# Substitutions in a nanobody against a lipoyl-binding domain-containing protein

The target is a bacterial lipoyl-binding domain-containing protein.

Target sequence: MPDLKLAFTAEELGAEKGLLVKWEKELGDWVRKHEVIAICQTNGRKISLKAPVQGVLQKILVEANAYFDAGTVLGILRTVMGGT

Starting nanobody, numbered sequentially: QVQLQESGGGLVQAGGSLTLSCAVSGLTGNGISDGWFRQAPGKEREFVAAIKIRTGRTYYTDSVKGRFTISRDNAKNTVFLQMNSLKPEDTAVYYCAASSVRRDPVTGILESILYWGQGTQVTVSS

The predicted pose of the binder on its target:
């Protein structure tokens, strides 16, 4: 299955920019659906990047303590379809 | 060269048990997680279980919790799947998988790589 881009839509972020506070997963980690992958902040509030499907964290593209714009690809999830 | 060698598949009656094993070579020091996936005819490959090499933390799909146990012998780089209370719906080809990290030679970015075994058939008769 293809790789999935991990990003916040502008609606999800509710702002133009976010701060990537920390990654909760490492490259090569198996992640379950809805598991938190990273902790971010926007407008002083916490927002979590969650796995929309299960897979493997394949790439990290925005490092911890970096600001990012809405829509910026924060990382890549290698999906493994069919899991529950 | 990375190689994953699965064994332990076979035919078993419902309610029975089976142990799968997978020897992983070529990833010394680079391995992150090992896992088991399965694919029944006409279905997509699905996650079954995984174990993180560094911590031993385990993960299971809901349908196998309490029946299947993943474990790893770190000295032998071998991952196991103990399957108890087997049901006909567990019938599938079971694949061993391993993840590692490398630096992409073009971009210079660290990325994870997923390796697959060739699969072993498990058939659970009613």
């Amino acid at each position: 299955m293809p790789d999935l881009k991990l990003a916040f839509t502008a609606e999800e972020l509710g702002a133009e920019k976010g701060l990537l506070v920390k990654w909760e997963k490492e490259l090569g980690d198996w992640v379950r659906k809805h598991e938190v992958i990273a902790i971010c902040q926007t407008n002083g509030r916490k927002i979590s990047l969650k796995a929309p499907v299960q897979g493997v964290l394949q790439k990290i593209l925005v490092e911890a303590n970096a600001y990012f714009d809405a829509g910026t690809v924060l990382g890549i999830l290698r999906t493994v379809m069919g899991g529950t | 060269q990375v190689q994953l060698q699965e064994s332990g598949g076979g035919l078993v009656q419902a309610g029975g048990s089976l142990t799968l094993s997978c020897a992983v070579s070529g990833l010394t020091g680079n391995g992150i997680s090992d896992g088991w996936f399965r694919q029944a005819p006409g279905k997509e490959r699905e996650f079954v279980a995984a174990i993180k090499i560094r911590t031993g933390r385990t993960y299971y799909t809901d349908s196998v919790k309490g029946r299947f146990t993943i474990s790893r012998d770190n000295a032998k780089n071998t991952v196991f799947l103990q399957m108890n209370s087997l049901k006909p719906e567990d019938t599938a080809v079971y694949y061993c998988a391993a993840s590692s990290v490398r630096r992409d030679p073009v971009t210079g970015i660290l990325e994870s790589i997923l390796y697959w075994g060739q699969g072993t058939q498990v058939t659970v008769s009613s």

All structures and binding effects described here are computed, and none has been tested experimentally.

## Round 1: L110H/L114K

With L110H/L114K in place, the binder is predicted to bind far worse. In CDR3, L110 only grazes the target, while L114 packs against target W30. The variant has no reliable pose. A charge beside that aromatic ring may be costly, but neither substitution is tested alone.

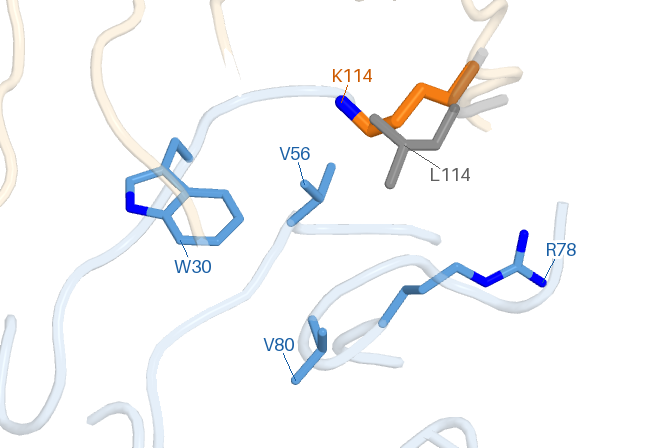
L114K near target W30 and V56, with the old side chain gray, the new one orange and target residues blue. These views use one predicted model apiece and draw its polar contacts as dashes; the discussion ignores those that don't recur across predictions.

## Round 2: I109E

Introducing I109E is expected to leave binding intact. The CDR3 isoleucine brushes target L61, whereas glutamate forms a salt bridge with target K59. Binder E111 already pairs with that lysine, which may limit the benefit.

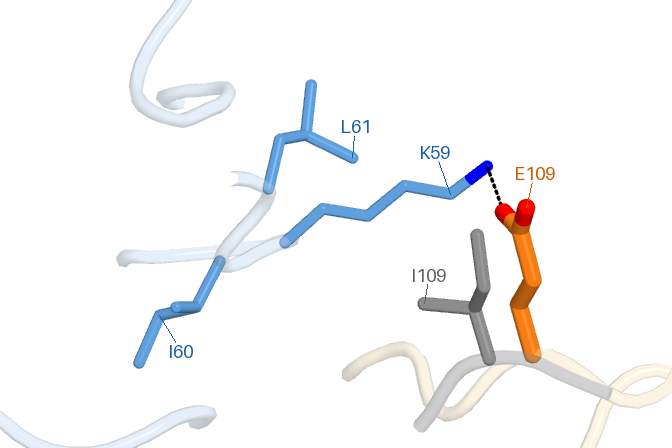
I109E beside target K59, I60 and L61.

## Round 3: E111G

If the binder undergoes E111G, the complex should form about as readily, according to the model. Glycine gives up the packing and salt bridge with target K59, so this CDR3 charge pair appears dispensable.

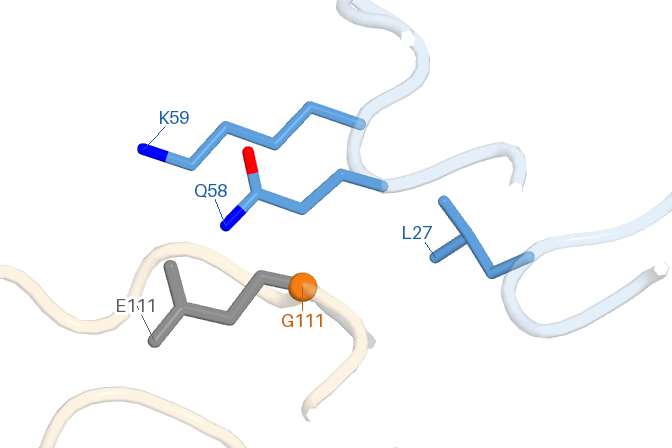
E111G near target L27, Q58 and K59.

## Round 4: I32K/S112H

Relative to the parent sequence, I32K/S112H is predicted to bind worse. I32 in CDR1 rests on target G28, and S112 in CDR3 hydrogen-bonds to the backbone of target L57 and Q58. No dependable pose emerges, possibly because charge or bulk fits poorly so near the target's main chain.

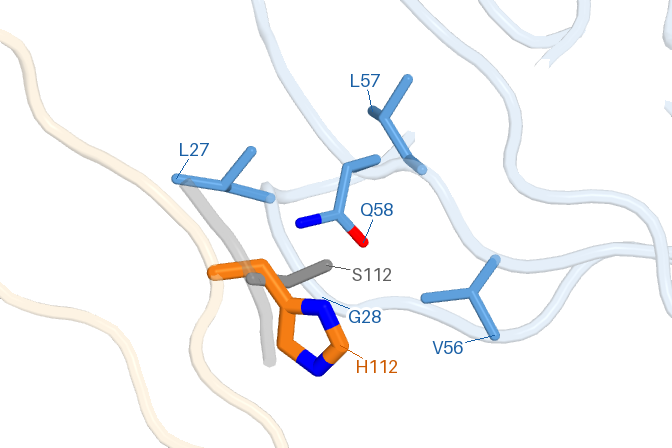
S112H beside target L57 and Q58.

## Round 5: S33D/Y59F/S99P

With S33D/Y59F/S99P, modelled binding is weaker. In the parent, S33 (CDR1) packs on target W30, Y59 (CDR2) lies against target R32, and S99 (CDR3) hydrogen-bonds to the backbone of target G28. The variant's pose is uncertain. Proline cannot donate that bond, and aspartate brings charge near target D29, so either could contribute.

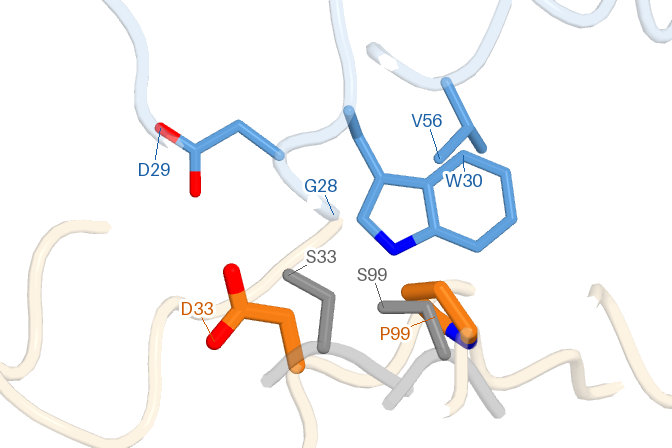
S99P and S33D near target G28, D29 and W30.

## Round 6: I32V/S33A/E111T

Introducing I32V/S33A/E111T is predicted to preserve binding. V32 and A33 keep the packing on target G28 and W30, respectively. T111 still touches target K59 and exchanges the salt bridge for a hydrogen bond to the backbone of target Q58. Compact, uncharged replacements seem acceptable here.

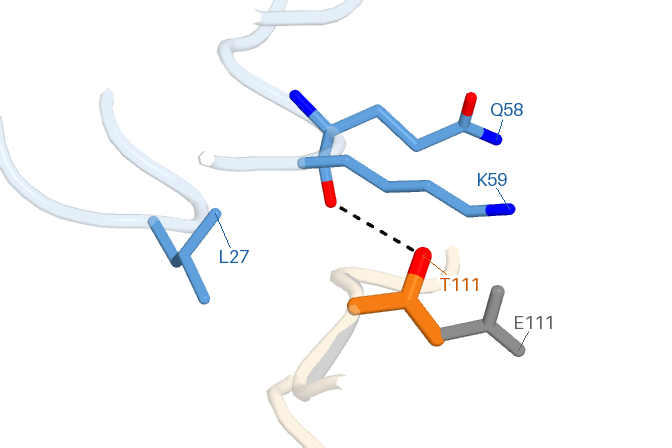
E111T beside target Q58 and K59.

## Round 7: R54K

After R54K, the complex is expected to form about as readily. The CDR2 arginine pairs with target E26, while lysine finds no lasting partner. Binder K52 also pairs with that glutamate in the parent and may suffice.

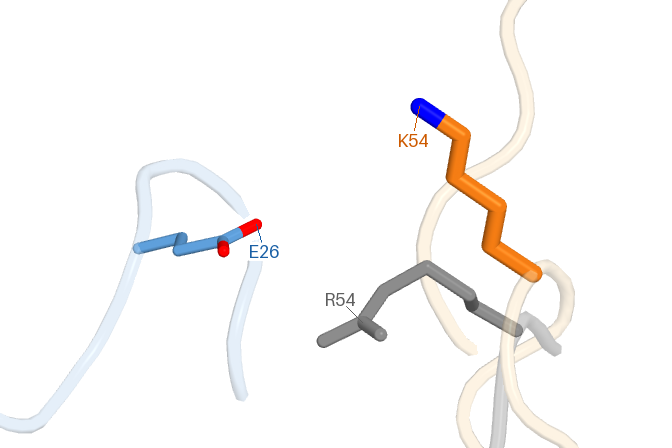
R54K near target E26.

## Round 8: Y59W/L110Y/S112F

Compared with the parent sequence, Y59W/L110Y/S112F binds far worse in the predictions. Larger rings replace a residue packed on target R32, one barely engaged, and one bonded to the target backbone. No pose is reliable. Crowding at binder position 112 would echo round 4, although neither round isolates it.

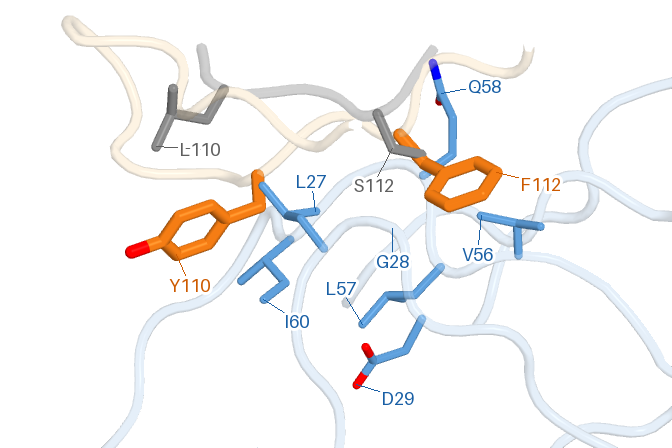
S112F and L110Y, laid onto the earlier design's pose, near target L27, L57 and Q58.

## Round 9: Y59F

With Y59F alone, predicted binding is essentially unchanged. Without its hydroxyl, the ring leaves target R32 and only skims target K25. That packing seems optional, which points to the other substitutions in round 5.

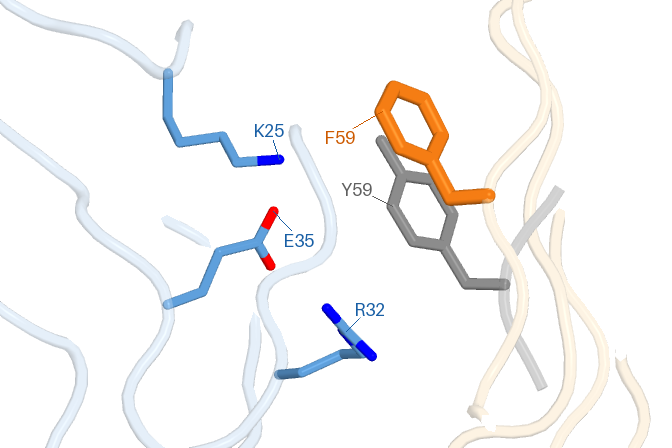
Y59F near target K25, R32 and E35.

## Round 10: S33Y/A97V

Introducing S33Y/A97V lowers predicted binding. S33 and the CDR3 residue A97 are small side chains set against target W30. Enlarging them together leaves no trustworthy pose, perhaps because the tryptophan no longer has room.

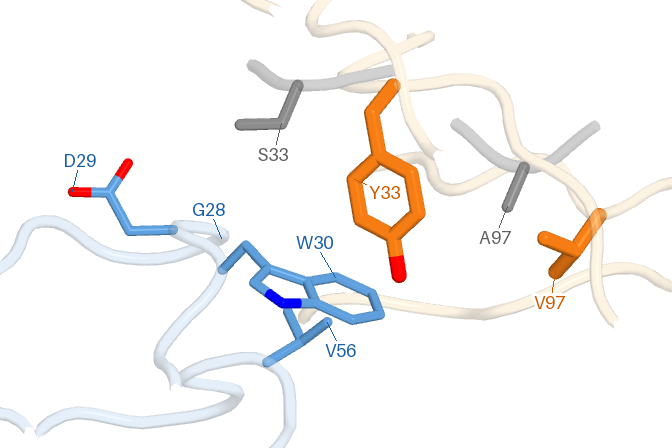
S33Y and A97V around target W30.

## Round 11: A50I

If the binder carries A50I, the modelled complex forms about as readily. Isoleucine packs on target W30 as alanine does, and binder E111 gains a hydrogen bond to target Q58. This CDR2 position apparently tolerates extra bulk without profiting from it.

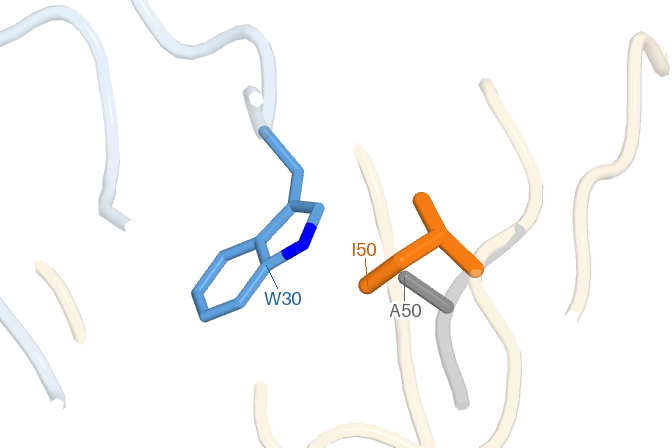
A50I beside target W30.

## Round 12: L110R/E111T/S112A

Relative to the parent sequence, L110R/E111T/S112A is predicted to bind better, and it becomes the new parent. R110 packs on target L27, which leucine only grazed. T111 loses the salt bridge but packs on target Q58 and K59. A112 drops the hydrogen bond to target L57, keeps its main-chain bond with target Q58, and now packs on that residue. A closer fit along the strand may explain the gain, which cannot be assigned to any single substitution.

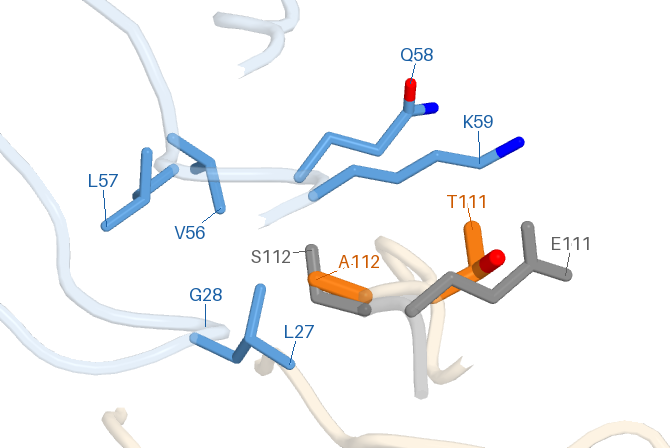
S112A and E111T along target L57, Q58 and K59.

## Round 13: I32V/R110K/T111E

With I32V/R110K/T111E in place, expected binding is similar to the new parent's. V32 stays on target G28, K110 on target L27, and E111 against target K59 without a salt bridge. Binder W116 also reaches target M1. Neither arginine at 110 nor threonine at 111 seems uniquely required.

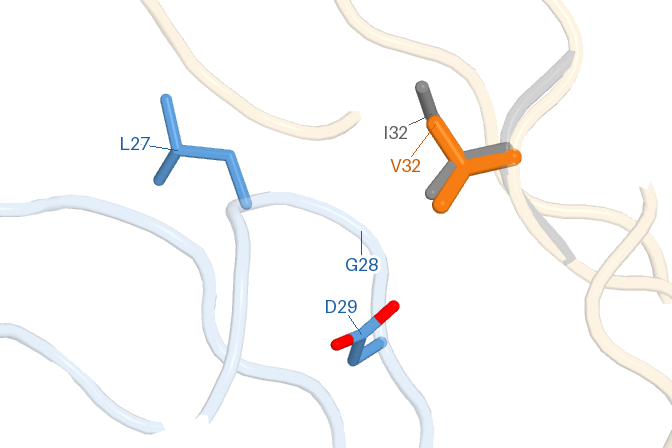
I32V near target L27, G28 and D29.

## Round 14: A50D

Introducing A50D raises predicted binding, and the substitution is carried forward. Aspartate retains the packing on target W30 and adds a salt bridge to target R32. Since isoleucine brings no gain here, charge complementarity is the likely reason.

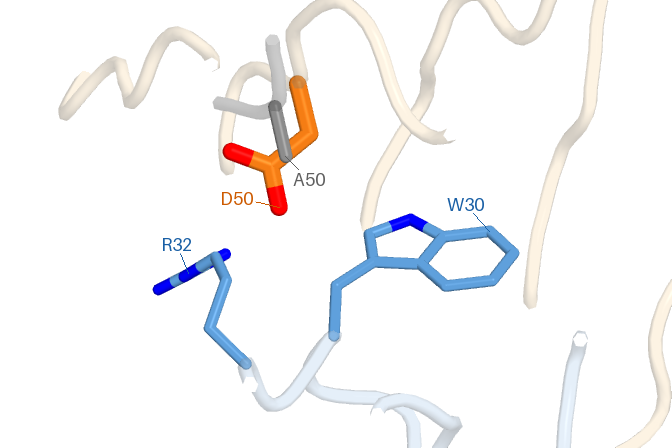
A50D with target W30 and R32.

## Round 15: I109V

Following I109V, the complex is computed to form about as readily. Either side chain makes only a glancing contact with target K59, so shortening it presumably sacrifices little.

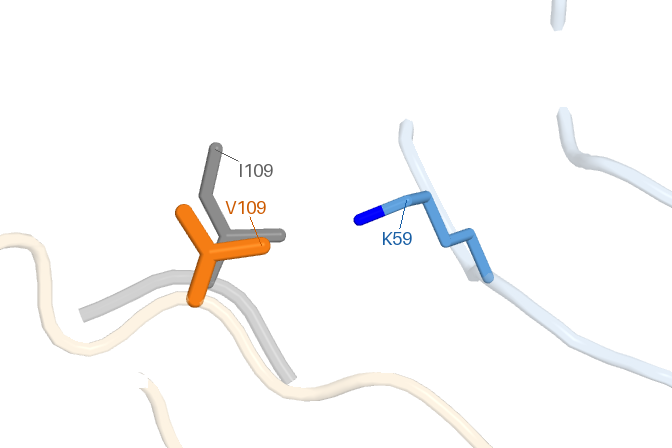
I109V near target K59.

## Round 16: R54Y/Y59R/A112I

Against the parent sequence, R54Y/Y59R/A112I is predicted to bind far worse. Y54 loses the salt bridge to target E26, and R59 leaves target R32, whose charge it shares. I112 keeps its main-chain bond and packs additionally on target L27 and G28. Despite new contacts elsewhere, binder I32 loses its packing on target G28, S99 its hydrogen bond there, and F47 its packing on target R32. The larger residue at 112 may displace its neighbors, though its effect is not isolated.

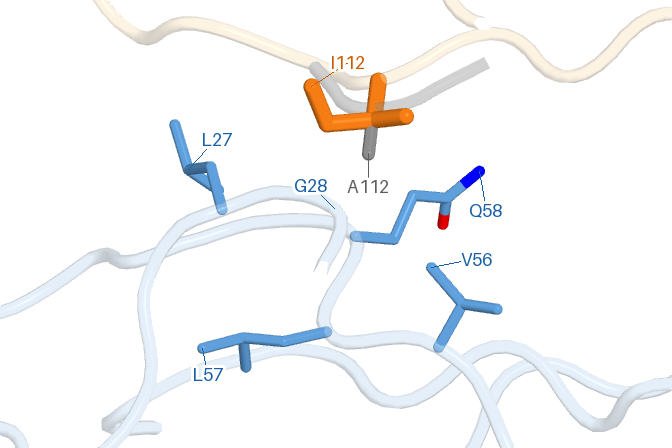
A112I among target L27, G28 and Q58.

## Round 17: S33P/R54Y

With S33P/R54Y, the binder is expected to bind worse. S33 lightly touches target G28, D29 and W30, and R54 pairs with target E26, but neither replacement holds a contact. Binder D34 gains a hydrogen bond to target W30, while I32 leaves target G28 and K52 loses target E26. Proline may distort CDR1, and losing K52's bridge along with R54's may matter more than the loss in round 7.

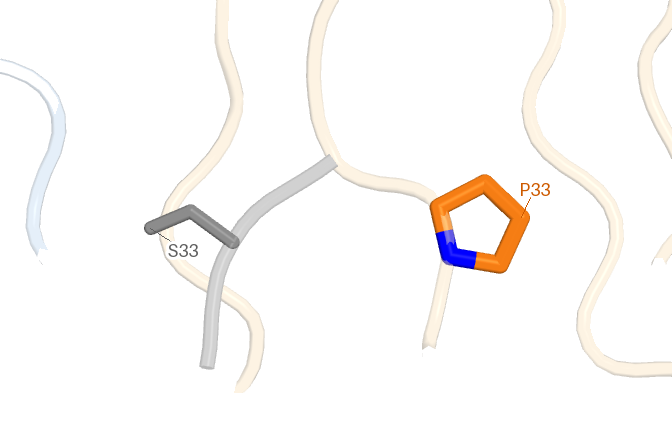
S33P, with the old binder laid onto the new pose and no target residue close enough to be drawn.

## Round 18: I109E/L114A

Introducing I109E/L114A improves predicted binding, and both substitutions are kept. E109 forms a salt bridge with target K59, while A114 gives up target V56 but stays on target W30. Binder S33 gains a backbone hydrogen bond to that tryptophan, S99 packs against it, and R45 reaches target V80. Alanine may let the tryptophan settle more closely. Alternatively, I109E, neutral in round 2, may count for more now that E111 is gone; the pair is not separated on this parent.

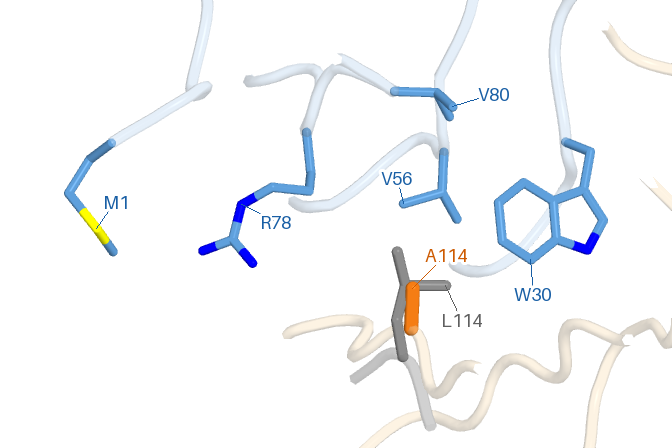
L114A near target W30, V56 and V80.

## The resulting design

The best design carries A50D/I109E/L110R/E111T/S112A/L114A. It is predicted to bind far better than the starting nanobody, with a confidently modelled interface.

Final sequence: QVQLQESGGGLVQAGGSLTLSCAVSGLTGNGISDGWFRQAPGKEREFVADIKIRTGRTYYTDSVKGRFTISRDNAKNTVFLQMNSLKPEDTAVYYCAASSVRRDPVTGERTAIAYWGQGTQVTVSS

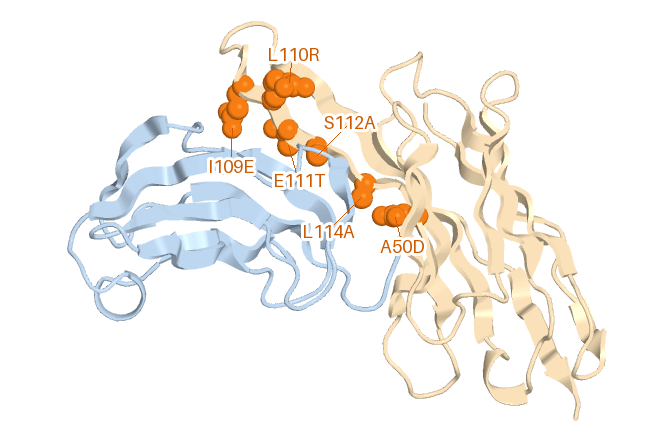
The final complex, with the target pale blue, the binder pale orange and side chains differing from the start as orange spheres.

## What the predictions favor

The interface centers on target W30, surrounded by binder S33, F37, D50, A97, S99, A114 and W116. The predictions favor small side chains at binder positions 33, 97 and 114, with I32 or valine, alongside S99, against target G28. Position 112 pairs with the backbone of target Q58 and fares best small. Next to it, arginine or lysine at 110 packs on target L27, while 111 is permissive.

Among the charges, aspartate at binder position 50 gives the only gain isolated to one substitution, although its bridge to target R32 is absent from the final model. Glutamate at 109 complements target K59, and K52 and R54 complement target E26, with K52 also reaching target D29. Individual salt bridges can nevertheless be lost without a predicted cost.

The predictions disfavor combinations that put bulk at binder position 112, enlarge 33 and 97, place lysine at 32 or 114, or introduce proline at 33 or 99. Each of these appears only alongside other substitutions, so the individual cautions remain inferences.